Designing a minibinder against a DUF411 domain-containing protein

The target was a DUF411 domain-containing protein from Hyphomicrobiales.

Target sequence: MNWRQLLLSSAMVALSASAALAQTVEVFKDANCGCCGGWIAHMRQNGFTVAAANVTPERMDQIKAKAGLTEDTSSCHTAFIGGYFVEGHVPAQDVIRLLAERPDAMGLTAPGMPLGSPGMDGAGVEPYEVLLVLDGGRTEVFASH

Starting binder sequence: DDEFDFEFELDDDFDVDEYFDFFYRYRDLRKEARRNGNSAAALARLRAVYADYHAFFRSYLKQ

This is the structural model for those sequences.
Amino acid sequence: MNWRQLLLSSAMVALSASAALAQTVEVFKDANCGCCGGWIAHMRQNGFTVAAANVTPERMDQIKAKAGLTEDTSSCHTAFIGGYFVEGHVPAQDVIRLLAERPDAMGLTAPGMPLGSPGMDGAGVEPYEVLLVLDGGRTEVFASH
Amino acid sequence: DDEFDFEFELDDDFDVDEYFDFFYRYRDLRKEARRNGNSAAALARLRAVYADYHAFFRSYLKQ
Repeated sequence: MNWRQLLLSSAMVALSASAALAQTVEVFKDANCGCCGGWIAHMRQNGFTVAAANVTPERMDQIKAKAGLTEDTSSCHTAFIGGYFVEGHVPAQDVIRLLAERPDAMGLTAPGMPLGSPGMDGAGVEPYEVLLVLDGGRTEVFASH
Repeated sequence: DDEFDFEFELDDDFDVDEYFDFFYRYRDLRKEARRNGNSAAALARLRAVYADYHAFFRSYLKQ
């Protein structure tokens, strides 16, 4: 890729990236959540800037309720980027796709703590889905892992 | 440099309602921008709202 193409591409990409990819992933988590830390490291390794705020369980419940998350779509940590929530151990590749596609949706969730998801590497591997949460709380499969 | 891993305590006075006012305002503008073909003006408004939104969040982080 030559320098002149980078300059022209950077002008158009910077507008798009500034709107989405230049944003910080804002994470709310419990202070003692080890698997949350693993997910944060995964996101940073994949090019995201992450700012993590430790909150009490009561504050976490308030945040999840305000985001429109329910018991069925919840996980241990809740993150926000690009006008979306990213709930739980969602792979960075799915977040990248979310921000590129910009669907008319509330966010992504990987409910619970699926074995083998980012930050859950130590206990084995199970199939899991990342769900797109739509306005009104309906879900669709966004990615299968 | 990704070797630096800060976790912050959130200020007890953090206004969850105002945070989500910013968040939903940003989301609404993103939806509007998509419907309008992501014009330069719409993207500029998103950047401006994001700047305020992120500054609000950062103001409640304690080291």

Every structure and every effect on binding described here was computed rather than measured.

The binder mutations V16L and F20G were evaluated together, and the predicted effect on binding was unfavorable. In the binder's first helix, F20 had rested against target I63, K66, A67 and F80, whereas glycine only grazed K66. L16 kept target I63 and traded R59 for Q62 and K66. Removing a large ring probably left a hydrophobic patch uncovered, although the two mutations were not tested separately.

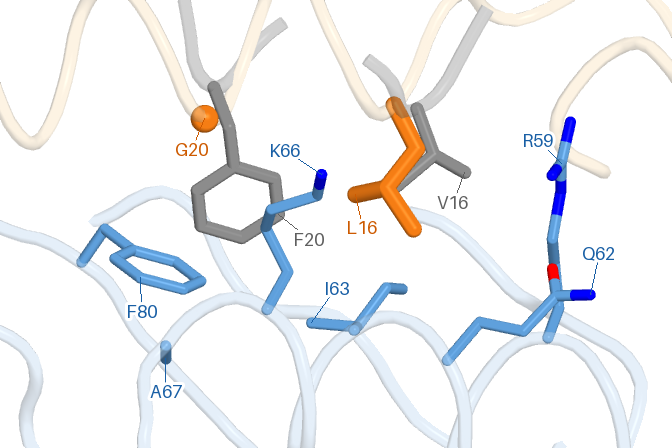
V16L and F20G near target R59, Q62, I63, K66, A67 and F80, with old side chains in gray, new ones in orange and target residues in blue. Dashes in these pictures mark polar contacts in a single prediction; some don't hold up in repeat predictions, and the text doesn't count them.

With L10F and Y53H, predicted binding weakened. On the binder's strand, L10 had nestled against target F28, A53 and V55 and hydrogen-bonded, backbone to backbone, with N54. Phenylalanine touched V55 and T56 instead and lost that backbone pairing, suggesting a poor fit for the ring. In the binder's second helix, H53 gained a hydrogen bond to target E26, but the starting design stayed ahead.

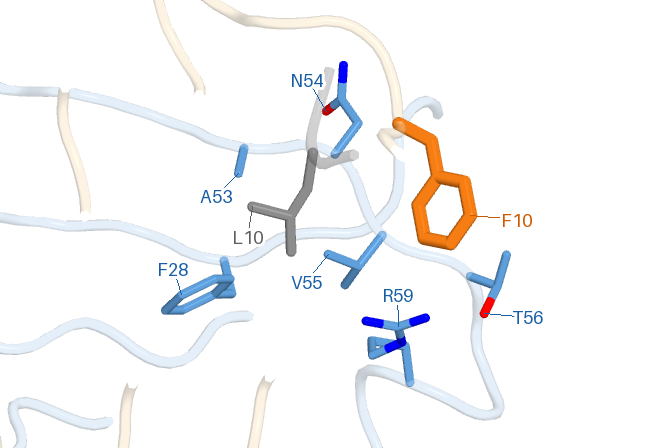
L10F beside target F28, A53, N54, V55 and T56.

The L10N and F14V mutant was expected to bind far less avidly than the starting design. It could not be placed reliably on the target, so its contacts could not be read. Binder L10 and the nearby loop residue F14 had both leaned on target F28, and making one polar and the other smaller plausibly stripped away much of that nonpolar contact.

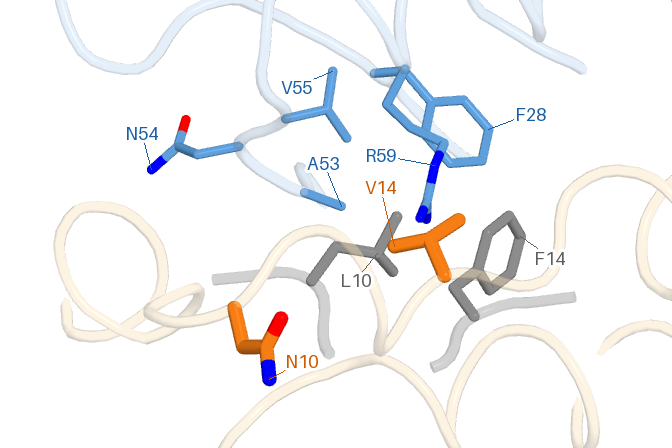
L10N and F14V, laid onto the earlier design's pose, near target F28, A53, N54, V55 and R59.

L10A was evaluated alone, and the prediction was unfavorable. Alanine preserved the backbone pairing with target N54 but could not reach F28, A53 or V55, and binder F8 lost its backbone bond to target A52. This single mutation suggested that leucine's side chain mattered in its own right, perhaps also by steadying the strand.

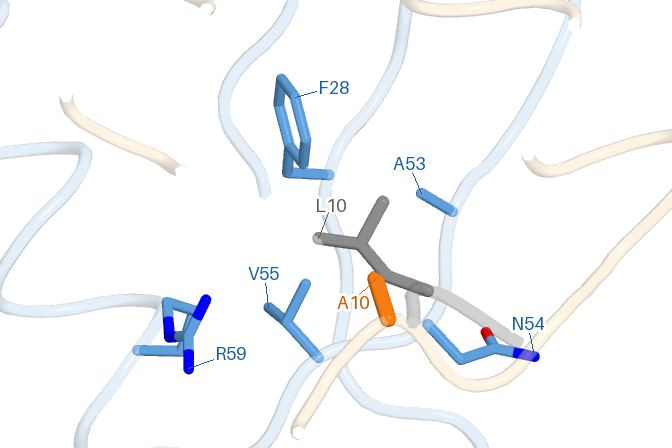
L10A beside target F28, A53, N54 and V55.

With F8Y, predicted binding improved, and this variant became the best design so far. Both phenylalanine and tyrosine at this binder strand position made backbone hydrogen bonds with target A52 and N54. The added hydroxyl found no evident partner, so the contacts did not explain the gain.

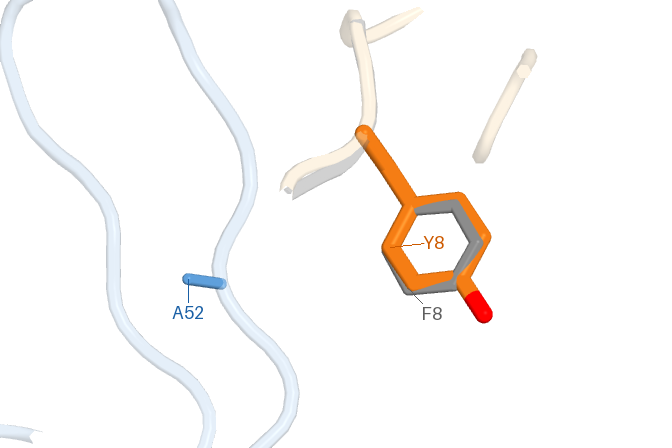
F8Y beside target A52.

The D12P mutant was expected to bind about as well as the best design so far, and it was not kept. This binder loop residue hydrogen-bonded to target R59 through its backbone both before and after the mutation. Because proline preserved that bond, the acidic side chain appeared dispensable.

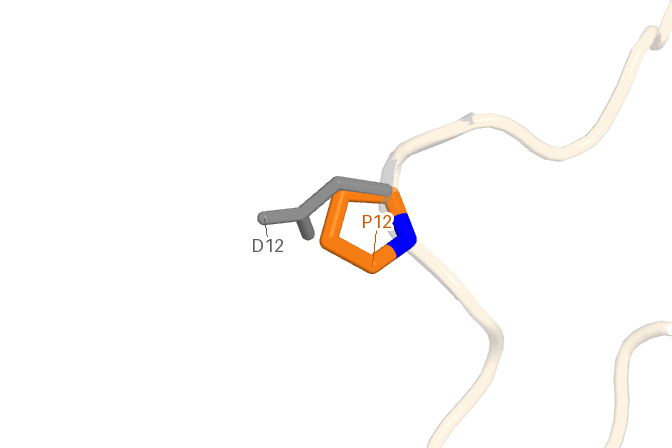
D12P, with no target residue close enough to be drawn.

F6G and E7D, in the loop preceding the binder's strand, were evaluated together, and the prediction was favorable. F6 had lain against target R44, whereas G6 made backbone hydrogen bonds with R44, V50 and A52. Binder E7 had formed a salt bridge with target K29 and a hydrogen bond with N54, while D7 paired with R44 instead. Glycine's flexibility may have let the loop settle along the target's strand, though neither mutation could be credited alone. Both were carried forward.

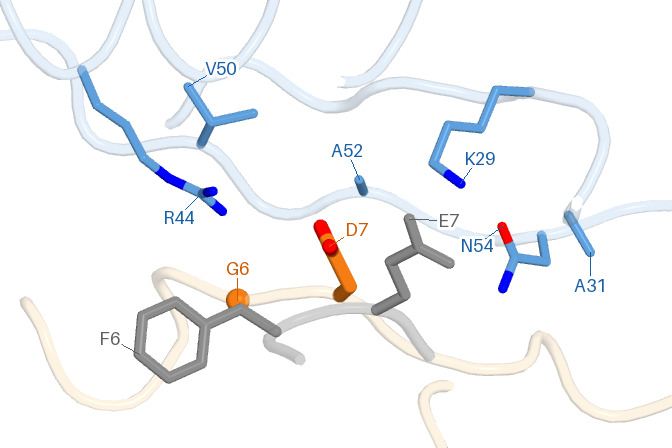
F6G and E7D near target K29, R44, V50, A52 and N54.

With D7E and R27M, predicted binding held about steady, and neither was kept. Binder E7 left target R44 and returned to K29 and N54. In the first helix, M27 lay against target M106 as arginine had. Either acid seemed acceptable at binder position 7, which weakly pointed to F6G as the source of the preceding gain.

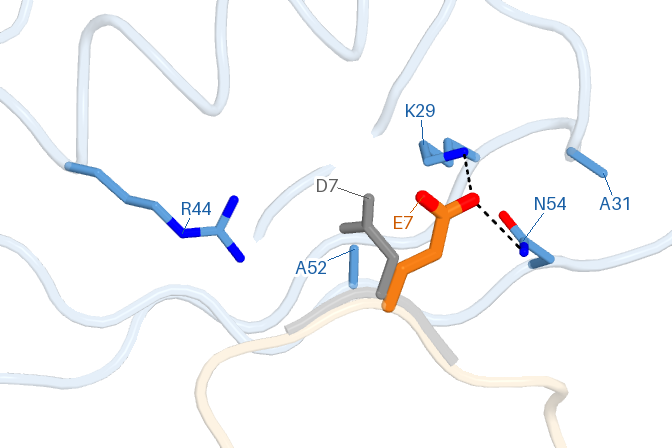
D7E near target K29, R44 and N54.

The E9H and R27K mutant was expected to bind much like the best design so far, which stayed unchanged. On the binder's strand, histidine lost the hydrogen bond from E9 to target N54 and only brushed A53 and N54. Binder K27 kept target M106 and added a salt bridge with D135. The loss and gain may have canceled, or both may have been minor.

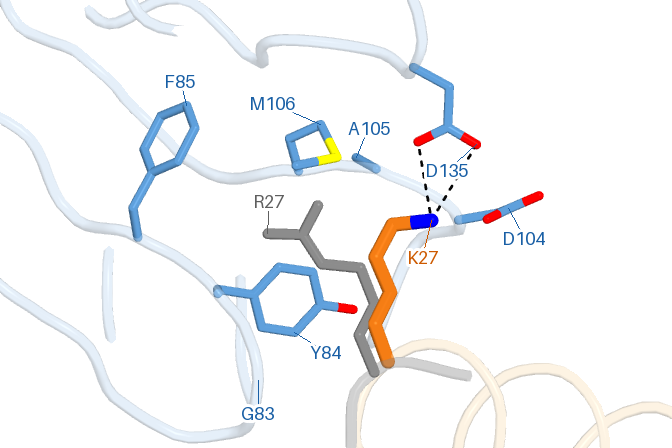
R27K near target D104, A105, M106 and D135.

D2Q and Y19N were evaluated together, and the prediction was unfavorable. Binder residue 2 hardly reached target T49 in either form. Y19, in the first helix, had hydrogen-bonded to target E26 while its ring met F28 and F80, and the shorter asparagine lost the bond and scarcely reached either ring. Y19N was the likelier cause, since tyrosine had served both a polar and an aromatic surface.

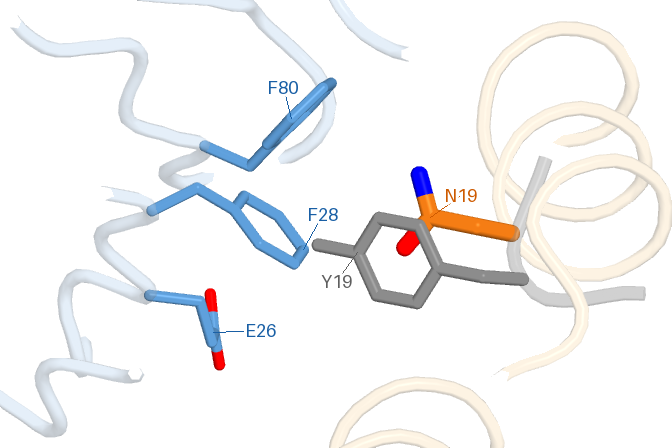
Y19N near target E26, F28 and F80.

With F14L and Y50V, predicted binding weakened sharply. Binder L14 lost the contact that phenylalanine had made with target F28. In the second helix, Y50 had lain against target Q23 and hydrogen-bonded to the backbone of T24, whereas valine only skimmed G82. Two aromatic contacts at separate sites disappeared at once, so the damage could not be apportioned.

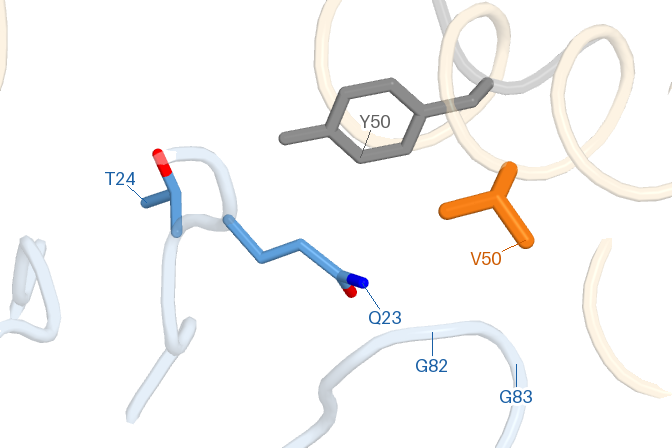
Y50V near target Q23, T24 and G82.

The Y8H and R27Y mutant was expected to bind less avidly than the best design so far. Binder H8 kept the backbone bonds to target A52 and N54 but lost tyrosine's contact with A51. Binder Y27 retained target M106, reached A105 and D135, and hydrogen-bonded to D104. The smaller, more polar ring at position 8 may have been responsible, but either way, broader contact at position 27 did not ensure a better design.

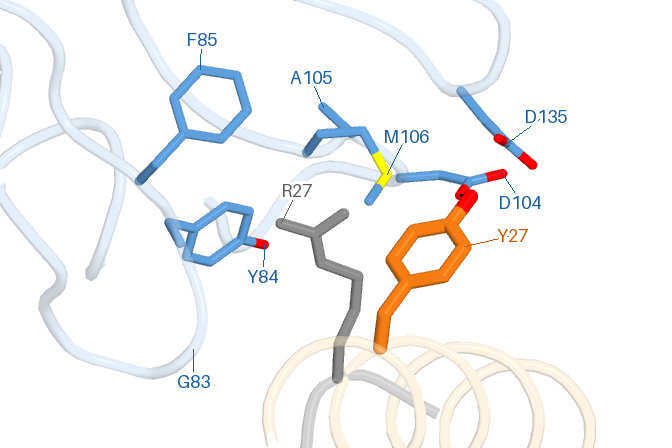
R27Y near target D104, A105, M106 and D135.

Y8F and E9T were evaluated together, and the prediction was neutral, so neither was kept. Binder F8 remained bonded to target N54 but lost A51 and A52, while T9 gave up glutamate's hydrogen bond to N54. Undoing F8Y might have been expected to hurt. The contacts did not explain why it did not, although tyrosine's advantage may have depended on the neighboring residues.

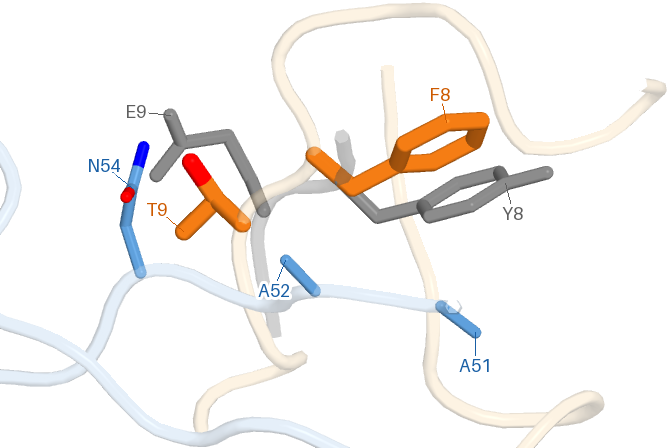
Y8F and E9T near target A51, A52 and N54.

With F20L and K31S, both in the binder's first helix, predicted binding weakened. L20 retained target K66, A67 and F80 but lost I63. Binder K31 had formed salt bridges with target D104 and D135, and serine managed only a hydrogen bond to D104. Losing a positive charge beside these acids was a plausible cause, though leucine's fit could also have contributed.

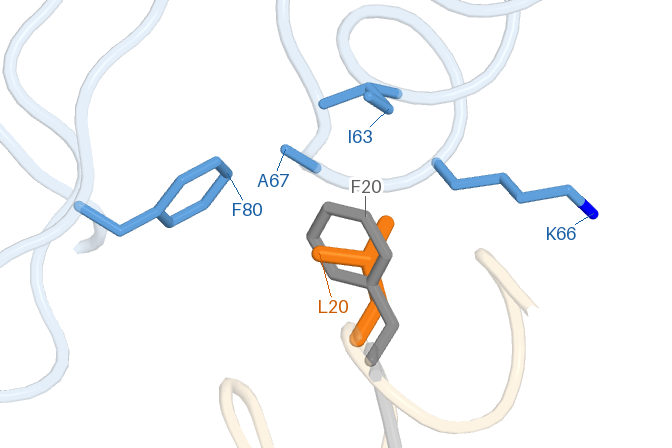
F20L near target I63, K66, A67 and F80.

The D2E and Y53S mutant was expected to bind more avidly than the best design so far, and it took that place. The longer binder E2 reached a hydrogen bond with target T24. Nearby, binder F4 settled against target T49, V50 and A51, while binder D5 let go of R44 and T49. Binder Y53 had only grazed target E26, and serine made no lasting contact. The rearranged N-terminal loop may have helped, but the two mutations were not separated.

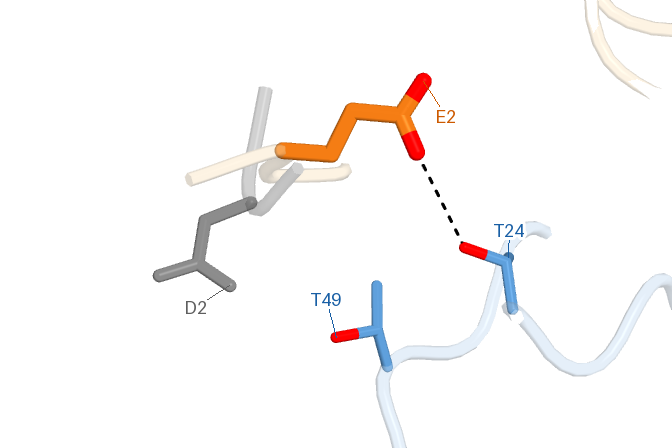
D2E near target T24 and T49.

Y24F was evaluated alone, and the prediction was neutral, so tyrosine stayed. In the binder's first helix, phenylalanine kept the contact with target M106 but lacked the hydroxyl that had bonded to the backbone of K66. That hydrogen bond apparently added little, perhaps because water could satisfy the same backbone group.

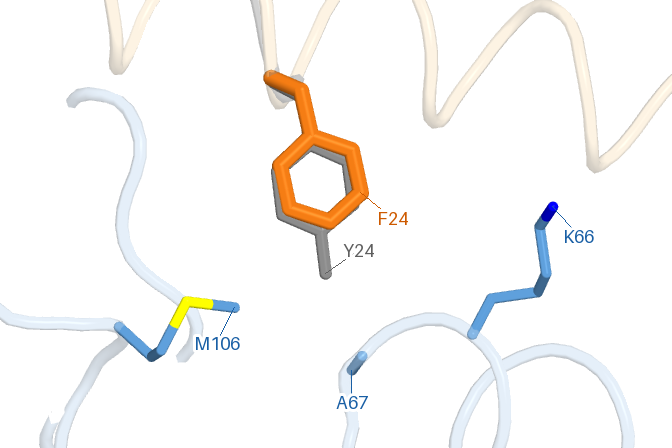
Y24F near target K66, A67 and M106.

With G6D and Y50N, predicted binding weakened sharply. Binder G6 had by now been only loosely touching target R44, and aspartate made just glancing contacts with K29, I40, R44 and A52. Binder N50 lost tyrosine's close contact with target Q23 and its bond to the T24 backbone. This echoed the Y50V variant and suggested a need for tyrosine's reach, although replacing glycine might also have constrained the loop.

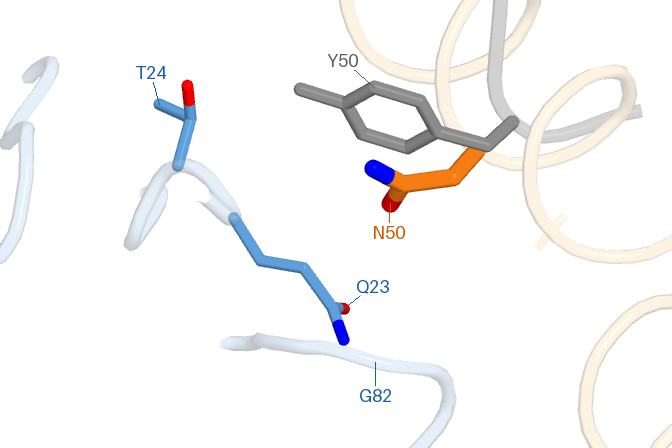
Y50N near target Q23, T24 and G82.

The F14L and L61V mutant was expected to bind far less avidly than the best design so far. Binder L14 kept a backbone hydrogen bond to target R59 but again lost F28. Near the binder's C-terminus, residue 61 scarcely met target A53 in either form. Every variant replacing F14 had fared much worse, which implicated its ring, though each also carried another mutation.

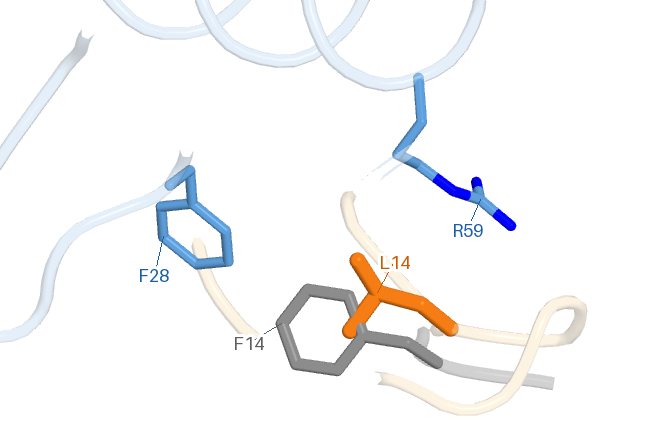
F14L near target F28 and R59.

F20M was evaluated alone, and the prediction was neutral, so phenylalanine stayed. Binder M20 touched target K66, A67 and F80 and lost I63, just as leucine had. The position therefore seemed to need hydrophobic bulk more than a ring or contact with I63. In hindsight, this made K31S the likelier liability in the variant that carried F20L.

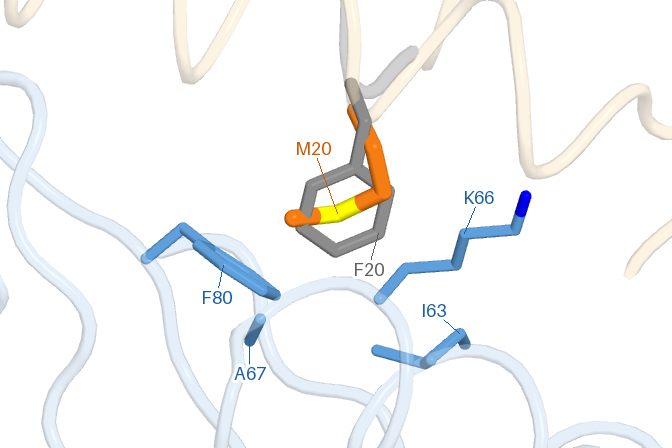
F20M near target I63, K66, A67 and F80.

The best design overall carried D2E, F6G, E7D, F8Y and Y53S. It was predicted to bind far better than the starting design, with a confidently modeled interface. In that model, binder D7 paired with target K29 rather than R44, a reminder that the loop's contacts shifted between predictions.

Final binder sequence: DEEFDGDYELDDDFDVDEYFDFFYRYRDLRKEARRNGNSAAALARLRAVYADSHAFFRSYLKQ

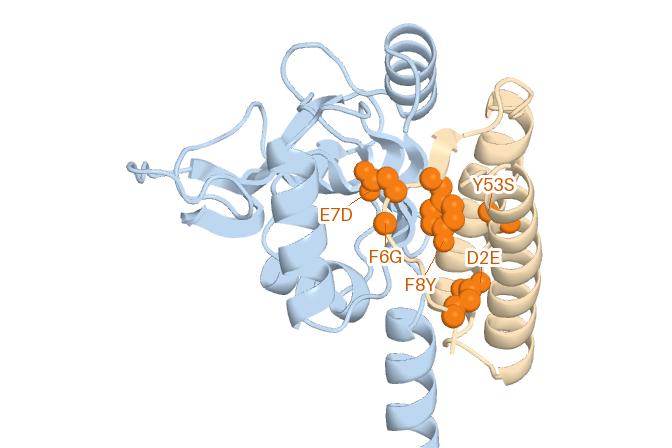
The whole final complex, with the target in pale blue, the binder in pale orange and the side chains that differ from the start as orange spheres.

The predictions favored a binder that paired its strand with target A52 and N54 and covered the nonpolar surface around F28 and F80. On the binder, that meant leucine at position 10, phenylalanine at 14, tyrosine at 19 to reach target E26 as well, and a large hydrophobic residue such as phenylalanine or methionine at 20. They also favored tyrosine at 50 against target Q23 and T24, and a positive charge at 31 facing target D104 and D135. Apart from L10A and F20M, the evidence at these positions came from paired mutations. Binder F23, Y26, R30 and F57 also lined the interface but were never varied.

The predicted gains came with tyrosine at binder position 8, glycine at 6 alongside an acid at 7, and glutamate at 2 alongside serine at 53. Binder positions 9, 12, 24 and 27 tolerated some substitutions. The changes to avoid, according to the predictions, were shrinking the side chains at 10, 14, 19 or 50, putting an aromatic ring at 10, stripping position 20 down to glycine, and removing the charge at 31.